# Tuning a minibinder against RecX

Target, the regulatory protein RecX from Thermonema: MKKARRPSSRSLSFEEVYAKACRYCAYQERSPAEVEQFLKDKFMLSEAERRRCIDHLIEDGFLNKRRFAMLYAQSKFRQKQWGKQKIAFHLKQKAIDDQLIEEALDALDPIEYEACLQKLLEQKNESLQKTESDPLKQRAKLIRYAQQKGYESDLIYKLMQALGN

Starting binder, 79 residues: MSKAEKVLEAMRELSAAAKKKGKAKKFKKKMKLAEKMAKSGDEEDFEGLKNLAIMMLSEYGLDEDPKKAYERIEKLAEQ

Modelled complex:
């Protein structure tokens, strides 16, 4: 006759919310800003309760801005081939401070970083030769492509000189 | 031994080593969650188990570098 019903997320105890927040952090590395938004969207918590939850996650090591920034930079470089400027922009949007961003970007292997950009430029140059006949427009489009992926202008120009010779 | 059991065993070794460093409190909560995730058999819970191990390695373990912790756990989990 009566059904046993689990409480909805709106009626959960703080302890139940904390357990769900721990699992949320375990399934994927999270920034504190991302967890704040998760708590706002899913639960009826006061601002003080959200801060307490986040503080407990940090104390328990489920959240760590330095770890997040480092793994984020490695992932976006490896998976999306993003340059440092684009990685930094997105880390700033996630409220990571500049010191931690610099540390994460400095941890990218400089040999792998340059090699990745060189491969991107070679591949895009081949594509542009099929769709753009004007060499000056080819160069401009190639520079813009690499800048949009977040690579530094000095490195782009260096590698394009080697490519164009 | 399953890939989940290999990761869990590595976490148990880290937990024992970290006890000397006074970091048992942080490891206790993660170990409880890891034991549950390892029993589940779900691929999502296996990803969570790997992430818990990376957290422990990067904060309390041998690899204070999160990149190295990630690579070690992925290699251990490879079958």
């Amino acid at each position: 006759m009566k059904k046993a019903r689990r409480p909805s997320s709106r009626s959960l105890s703080f302890e139940e919310v904390y357990a769900k927040a721990c699992r949320y952090c375990a399934y994927q590395e999270r920034s504190p800003a991302e967890v704040e938004q998760f708590l706002k969207d899913k639960f009826m918590l006061s601002e003080a309760e959200r801060r307490r939850c986040i503080d407990h996650l940090i104390e328990d090591g489920f959240l760590n801005k330095r770890r997040f920034a480092m793994l984020y930079a490695q992932s976006k470089f490896r998976q999306k081939q993003w340059g440092k400027q684009k990685i930094a922009f997105h880390l700033k949007q996630k409220a990571i401070d500049d010191q931690l961003i610099e540390e994460a970007l400095d941890a990218l292997d400089p040999i792998e970083y340059e090699a990745c950009l060189q491969k991107l430029l070679e591949q895009k140059n081949e594509s542009l030769q099929k769709t753009e006949s004007d060499p000056l427009k080819q160069r401009a489009k190639l520079i813009r492509y690499a800048q949009q992926k977040g690579y530094e202008s000095d490195l782009i120009y260096k590698l394009m000189q080697a490519l164009g010779n | 031994m399953s890939k989940a059991e290999k990761v869990l065993e590595a976490m148990r070794e880290l937990s024992a080593a970290a006890k000397k460093k006074g970091k048992a409190k942080k490891f206790k909560k993660k170990m409880k969650l890891a034991e549950k995730m390892a029993k589940s058999g779900d691929e999502e819970d296996f990803e969570g188990l790997k992430n818990l191990a990376i957290m422990m390695l990067s904060e309390y373990g041998l690899d204070e570098d999160p990149k190295k912790a990630y690579e070690r756990i992925e290699k251990l989990a490879e079958q």

The site is mostly helical. It combines the target's hydrophobic and aromatic Y18, C22, A26, Y27, F62, M70 and L71 with charged residues such as R23, E59, D60, R67 and R78. The binder faces it with helices 2, 3 and 4.

All structures and effects here come from computational prediction, and real binding may differ. Each candidate is compared with the incumbent, the best design so far, and its substitutions are kept only if it does better. Substitutions always refer to the binder.

## 1. D45L, S58D, D65L

Binder D45 forms a salt bridge with target R23 and a hydrogen bond to target Y27. S58 grazes target R67, and D65 grazes target M70.

With these substitutions, the binder is predicted to hold the target less firmly. D58 gains a salt bridge to target R67, but binder E59 loses its own, and neither leucine finds a steady partner. One bridge is merely traded for another, so giving up the polar contacts at 45 may be a net cost.

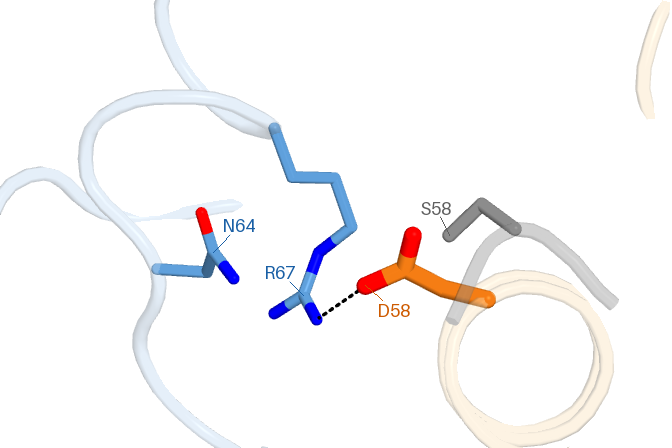
S58D near target N64 and R67, with the old side chain gray, the new one orange and target residues blue. Throughout, dashed lines are the polar contacts of just the one model drawn; the discussion ignores those that don't recur across predictions.

## 2. D45Q, D65V

Again the starting points are D45, paired with target R23 and Y27, and D65, at the fringe of target M70.

This variant's modelled grip is much looser. Q45 keeps the hydrogen bond to target Y27 but not the salt bridge. Binder P66 and K67 also let go of target M70, L71 and Q74, suggesting that valine in the preceding loop may unsettle helix 4.

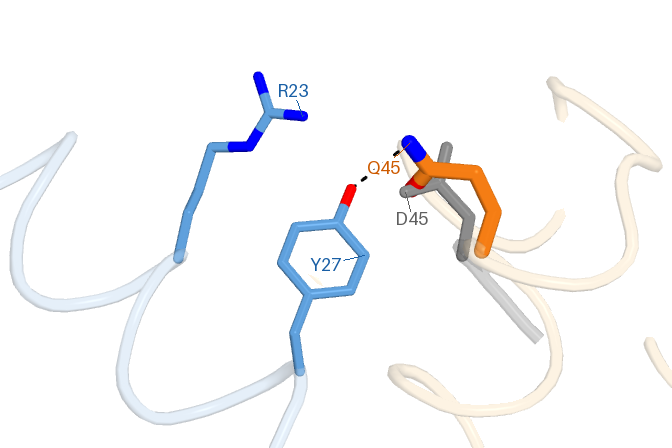
D45Q beside target R23 and Y27.

## 3. K30F, L52K

Binder K30 hydrogen-bonds to the backbone of target D60 and G61 and lies against G61 and F62. Binder L52 rests on target A26 and F62.

In silico, the pair should lower affinity sharply. No reliable bound arrangement emerges. Phenylalanine cannot supply lysine's hydrogen bonds, and K52 puts a charge on a hydrophobic patch; either could be responsible.

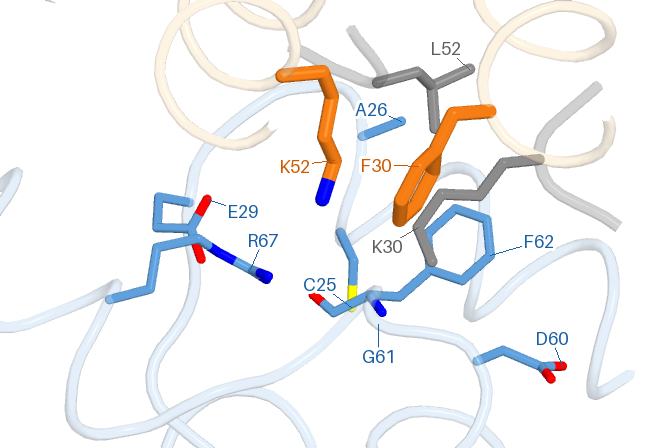
L52K and K30F around target A26, D60, G61 and F62.

## 4. K30E, K67R

Binder K30 bonds to the target backbone at D60 and G61, while K67 leans on target Q74.

The binder is expected to hold on far less firmly. R67 keeps that contact and adds a hydrogen bond to the backbone of target A107. E30 still touches target F62 but loses the backbone bonds. It is the likelier culprit, since a carboxylate cannot donate to carbonyls and would repel target D60.

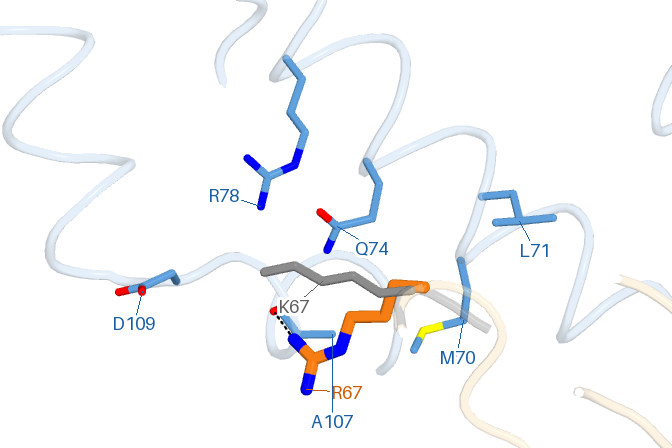
K67R near target Q74, R78 and A107.

## 5. K25R, E59V

Binder K25 forms a salt bridge with target E59. The binder's own E59 bridges to target R67 and hydrogen-bonds to target N64.

The predicted grip is about as tight as before. R25 has no lasting contact, V59 only brushes the target, and binder D45's bridge to target R23 disappears too. These salt bridges seem dispensable, perhaps because water competes for the charges.

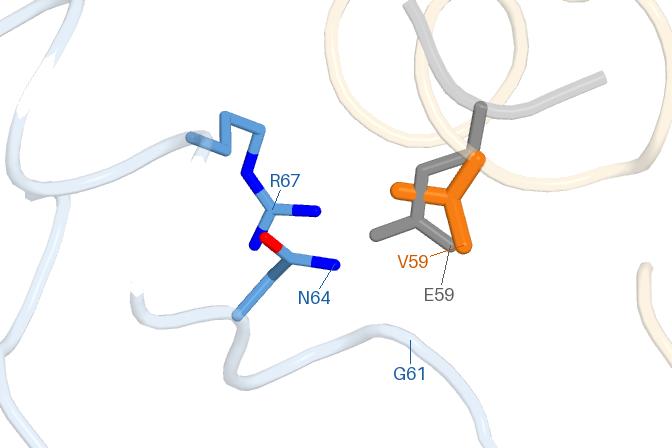
E59V near target G61, N64 and R67.

## 6. L33K, N51I

Binder L33 sits against target R23 and F62, and N51 hydrogen-bonds to the backbone of target A26 and Y27.

Computed affinity falls steeply, and the model cannot place the binder with confidence. Plausibly both substitutions are mismatched: lysine brings positive charge beside an arginine, and isoleucine's side chain cannot hydrogen-bond.

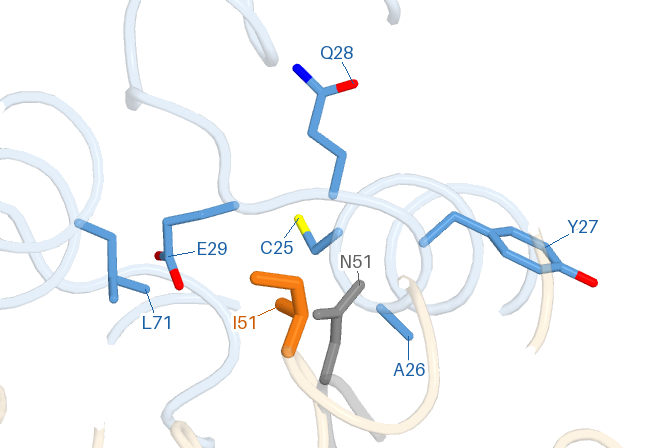
N51I beside target A26, Y27 and Q28.

## 7. K25N, K26R, D65Y

Binder K25 pairs with target E59, K26 skims target E59 and D60, and D65 skims target M70.

The binder is predicted to hold the target about as firmly. N25 drops the salt bridge, R26 stays marginal, and Y65 settles on target M70. These positions look peripheral, though a small gain could be masking a small loss.

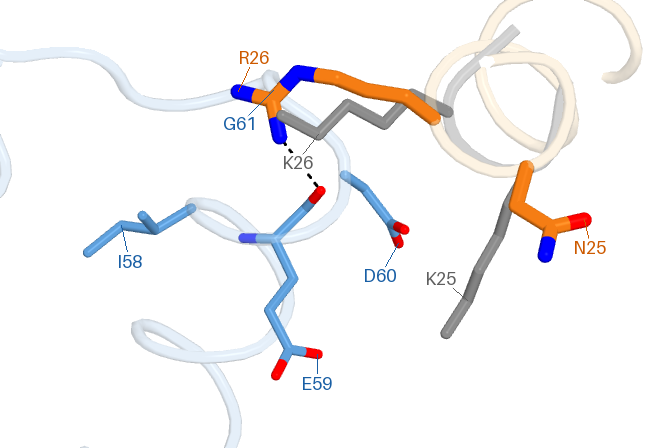
K26R and K25N near target E59 and D60.

## 8. G48Y, Y60S, P66N

Binder G48 lies just within reach of target A26 and Y27, Y60 has no steady partner, and P66 nestles against target R67, M70 and L71.

The modelled grip is far looser. Y48 reaches target R23 and Y27, but binder M37 and E44 lose target Y27, and D45 loses its salt bridge. Neither S60 nor N66 makes steady contact. The tyrosine probably crowds out its neighbors, while asparagine may be too polar for the patch at 66.

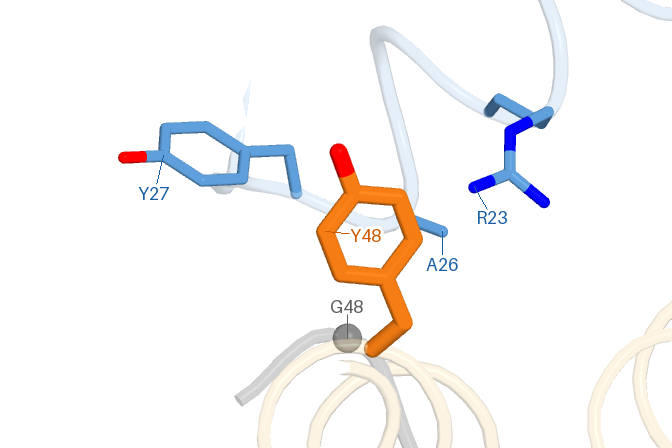
G48Y against target R23, A26 and Y27.

## 9. K29R, E59Q

Binder K29 lies on target D60 and forms a salt bridge with it. Binder E59 engages target N64 and R67.

In silico, these substitutions should raise affinity, and this candidate becomes the incumbent. R29 shifts onto target Y18, C22 and F62, while Q59 rests on target G61. Arginine's flat guanidinium suits aromatic surfaces, which may explain a gain despite several lost salt bridges, but its share cannot be separated from Q59's.

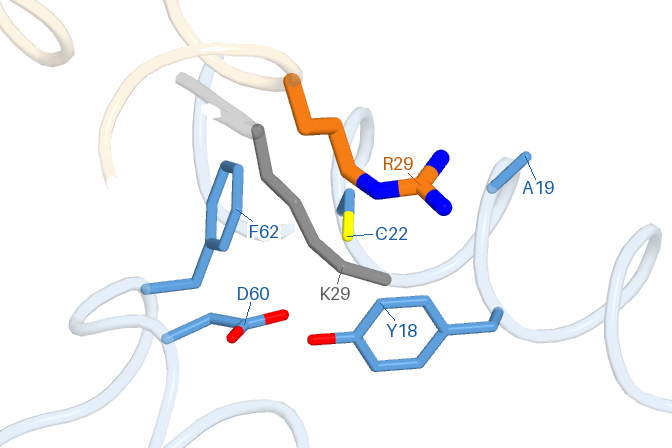
K29R among target Y18, C22, D60 and F62.

## 10. L52M, Q59N, D65E

In the new incumbent, L52 touches target A26, Q59 touches target G61, and D65 is at the edge of target M70.

The binder is expected to hold less firmly. M52 adds target F62, and binder D45 regains its bridge to target R23. However, N59 barely reaches the target, E65 has no steady partner, and binder K67 loses a hydrogen bond to the backbone of target A107. This mixed picture points to no single cause.

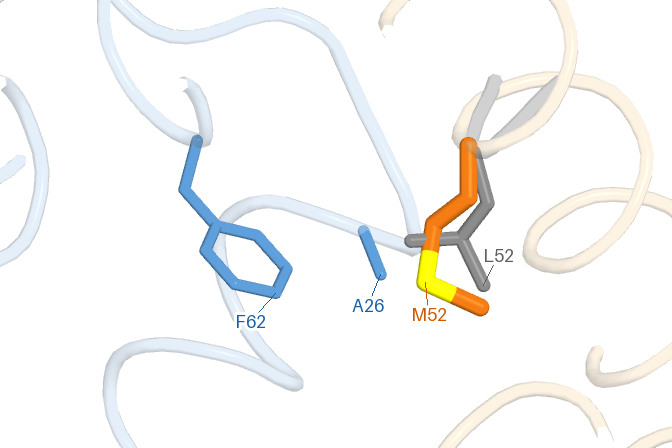
L52M against target A26 and F62.

## 11. D45N, E47R, P66A

Binder D45 now hydrogen-bonds to and leans on target Y27. E47 grazes target A26, and P66 covers target R67, M70 and L71.

The predicted grip is essentially unchanged, so the incumbent stays. N45 keeps the hydrogen bond, R47 adds one to the backbone of target Y27, and A66 retains proline's partners. Apparently 45 can do without a charge here, and a small nonpolar residue suffices at 66.

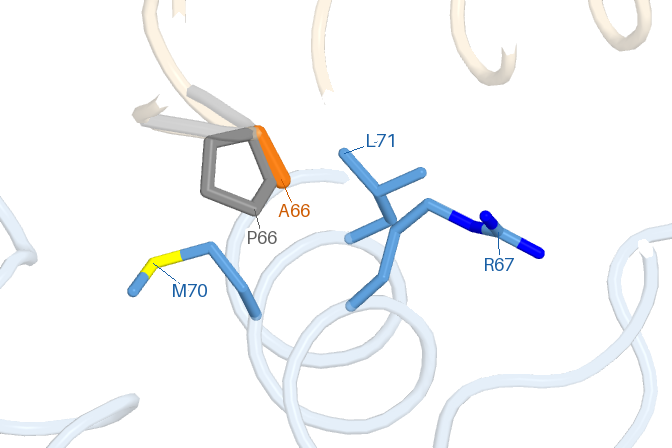
P66A against target R67, M70 and L71.

## 12. R29H, E44H, D45Y

Binder R29 lies across target Y18, C22 and F62, while E44 and D45 both contact target Y27.

Modelled affinity drops sharply, with no dependable placement of the binder. Histidine may lack the reach needed at 29, or the new rings may crowd target Y27.

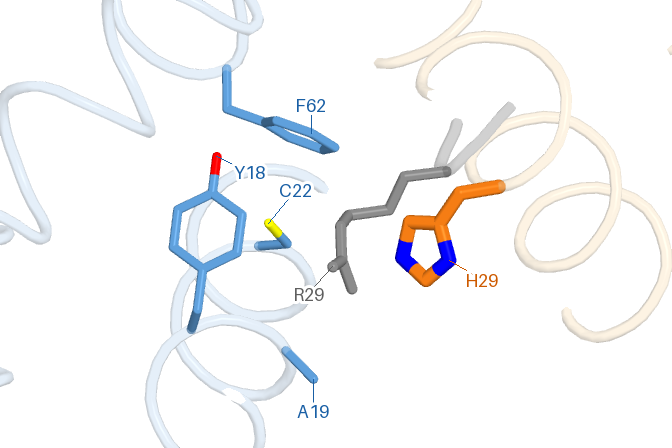
R29H laid onto the earlier design's pose, near target Y18, C22 and F62.

## 13. L33G, L52V

Binder L33 contacts target R23 and F62, and L52 contacts target A26.

The binder is predicted to hold the target less firmly. V52 still meets target A26, but G33 makes no steady contact, and binder Q59 slips off target G61. Removing the side chain at 33 probably leaves a gap, and glycine may also destabilize helix 2.

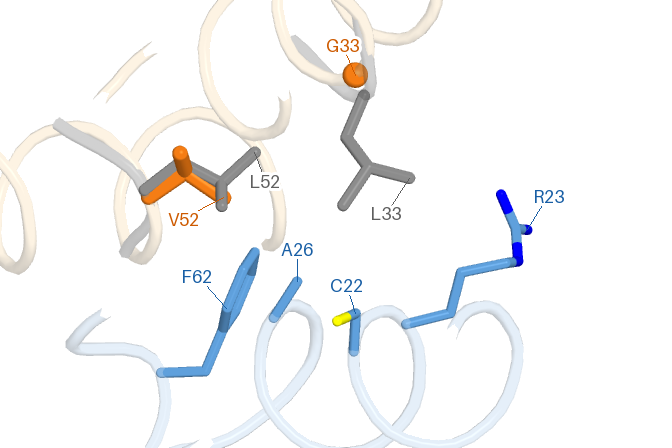
L52V and L33G near target C22, R23, A26 and F62.

## 14. K30R, E44I, S58A

Binder K30 bonds to the backbone of target D60 and lies on F62. E44 touches target Y27, and S58 brushes target R67.

The computed grip is looser than before. All the new residues keep their predecessors' partners, so the contacts do not explain the decline.

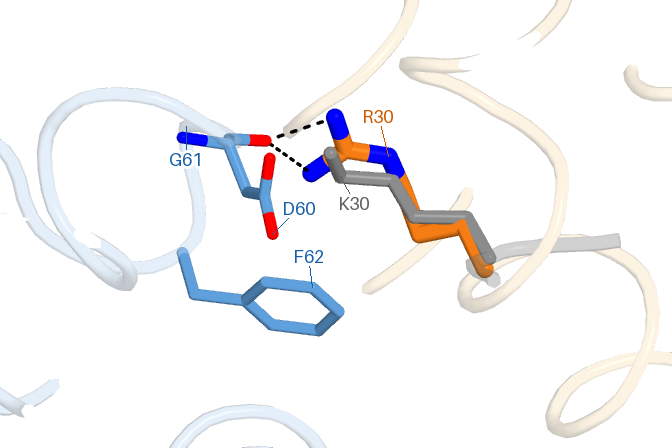
K30R beside target D60, G61 and F62.

## 15. K30S, N51S, Y60F

Each of these residues hydrogen-bonds to target backbone in the incumbent: K30 and Y60 to D60, and N51 to A26 and Y27.

In silico, the set should lower affinity greatly. S30 hardly reaches target F62, S51 keeps only the bond to target A26, and F60 touches target D60 without bonding. Binder L52 also leaves target A26. The combined loss of backbone hydrogen bonds is the likely reason.

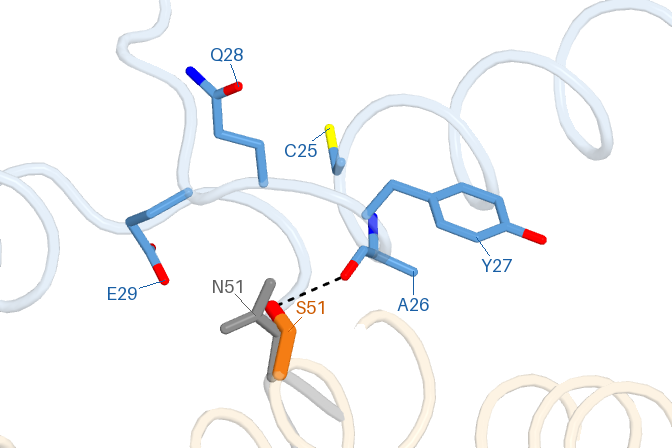
N51S beside target A26, Y27 and Q28.

## 16. S15N, E44K, K67W

Binder S15, in helix 1, has no steady target contact. E44 touches target Y27, while K67 contacts target M70 and Q74 and the backbone of A107.

The binder is predicted to hold the target more firmly, making this the new incumbent. N15 stays out of the interface and K44 remains on target Y27. W67 now lies against target Q74 and R78. A broad indole against arginine is an attractive explanation, though the tryptophan is never tested alone.

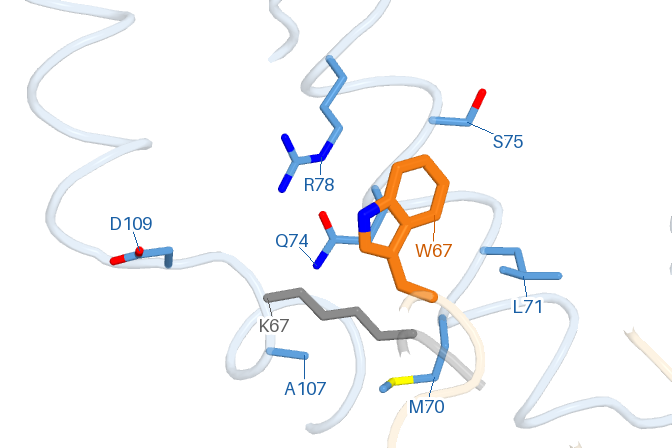
K67W near target M70, Q74 and R78.

## What this target wants

Candidate 16 is the best overall, carrying S15N, K29R, E44K, E59Q and K67W. Its interface is modelled with confidence, and it is predicted to bind better than the start.

Final binder: MSKAEKVLEAMRELNAAAKKKGKAKKFKRKMKLAEKMAKSGDEKDFEGLKNLAIMMLSQYGLDEDPWKAYERIEKLAEQ

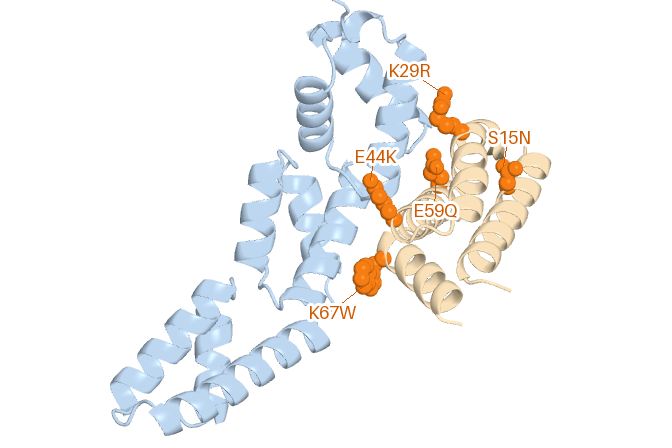
The final complex, with the target pale blue, the binder pale orange and side chains that differ from the start as orange spheres.

The predictions favor a hydrophobic center, with binder L33, L52 and M55 around target F62 and binder M37 on target Y27. Beside it, they favor arginine at 29, which covers target Y18, C22 and F62 and, in the final design, forms a salt bridge with target E15.

The target's backbone appears to want hydrogen-bond partners: lysine at 30 and glutamine at 59 for target D60, and asparagine at 51 for target A26 and Y27. Every candidate altering 30 or 51 fares worse. Aspartate or asparagine at 45 suits target Y27. On helix 4, the models favor proline or alanine at 66 and tryptophan at 67.

Since substitutions come in groups, these assignments are inferences. On that basis, avoid charge at 33 or 52, glycine at 33, bulk at 48 and a polar residue at 66. Do not pursue peripheral salt bridges for their own sake, as several vanish here with no net predicted cost.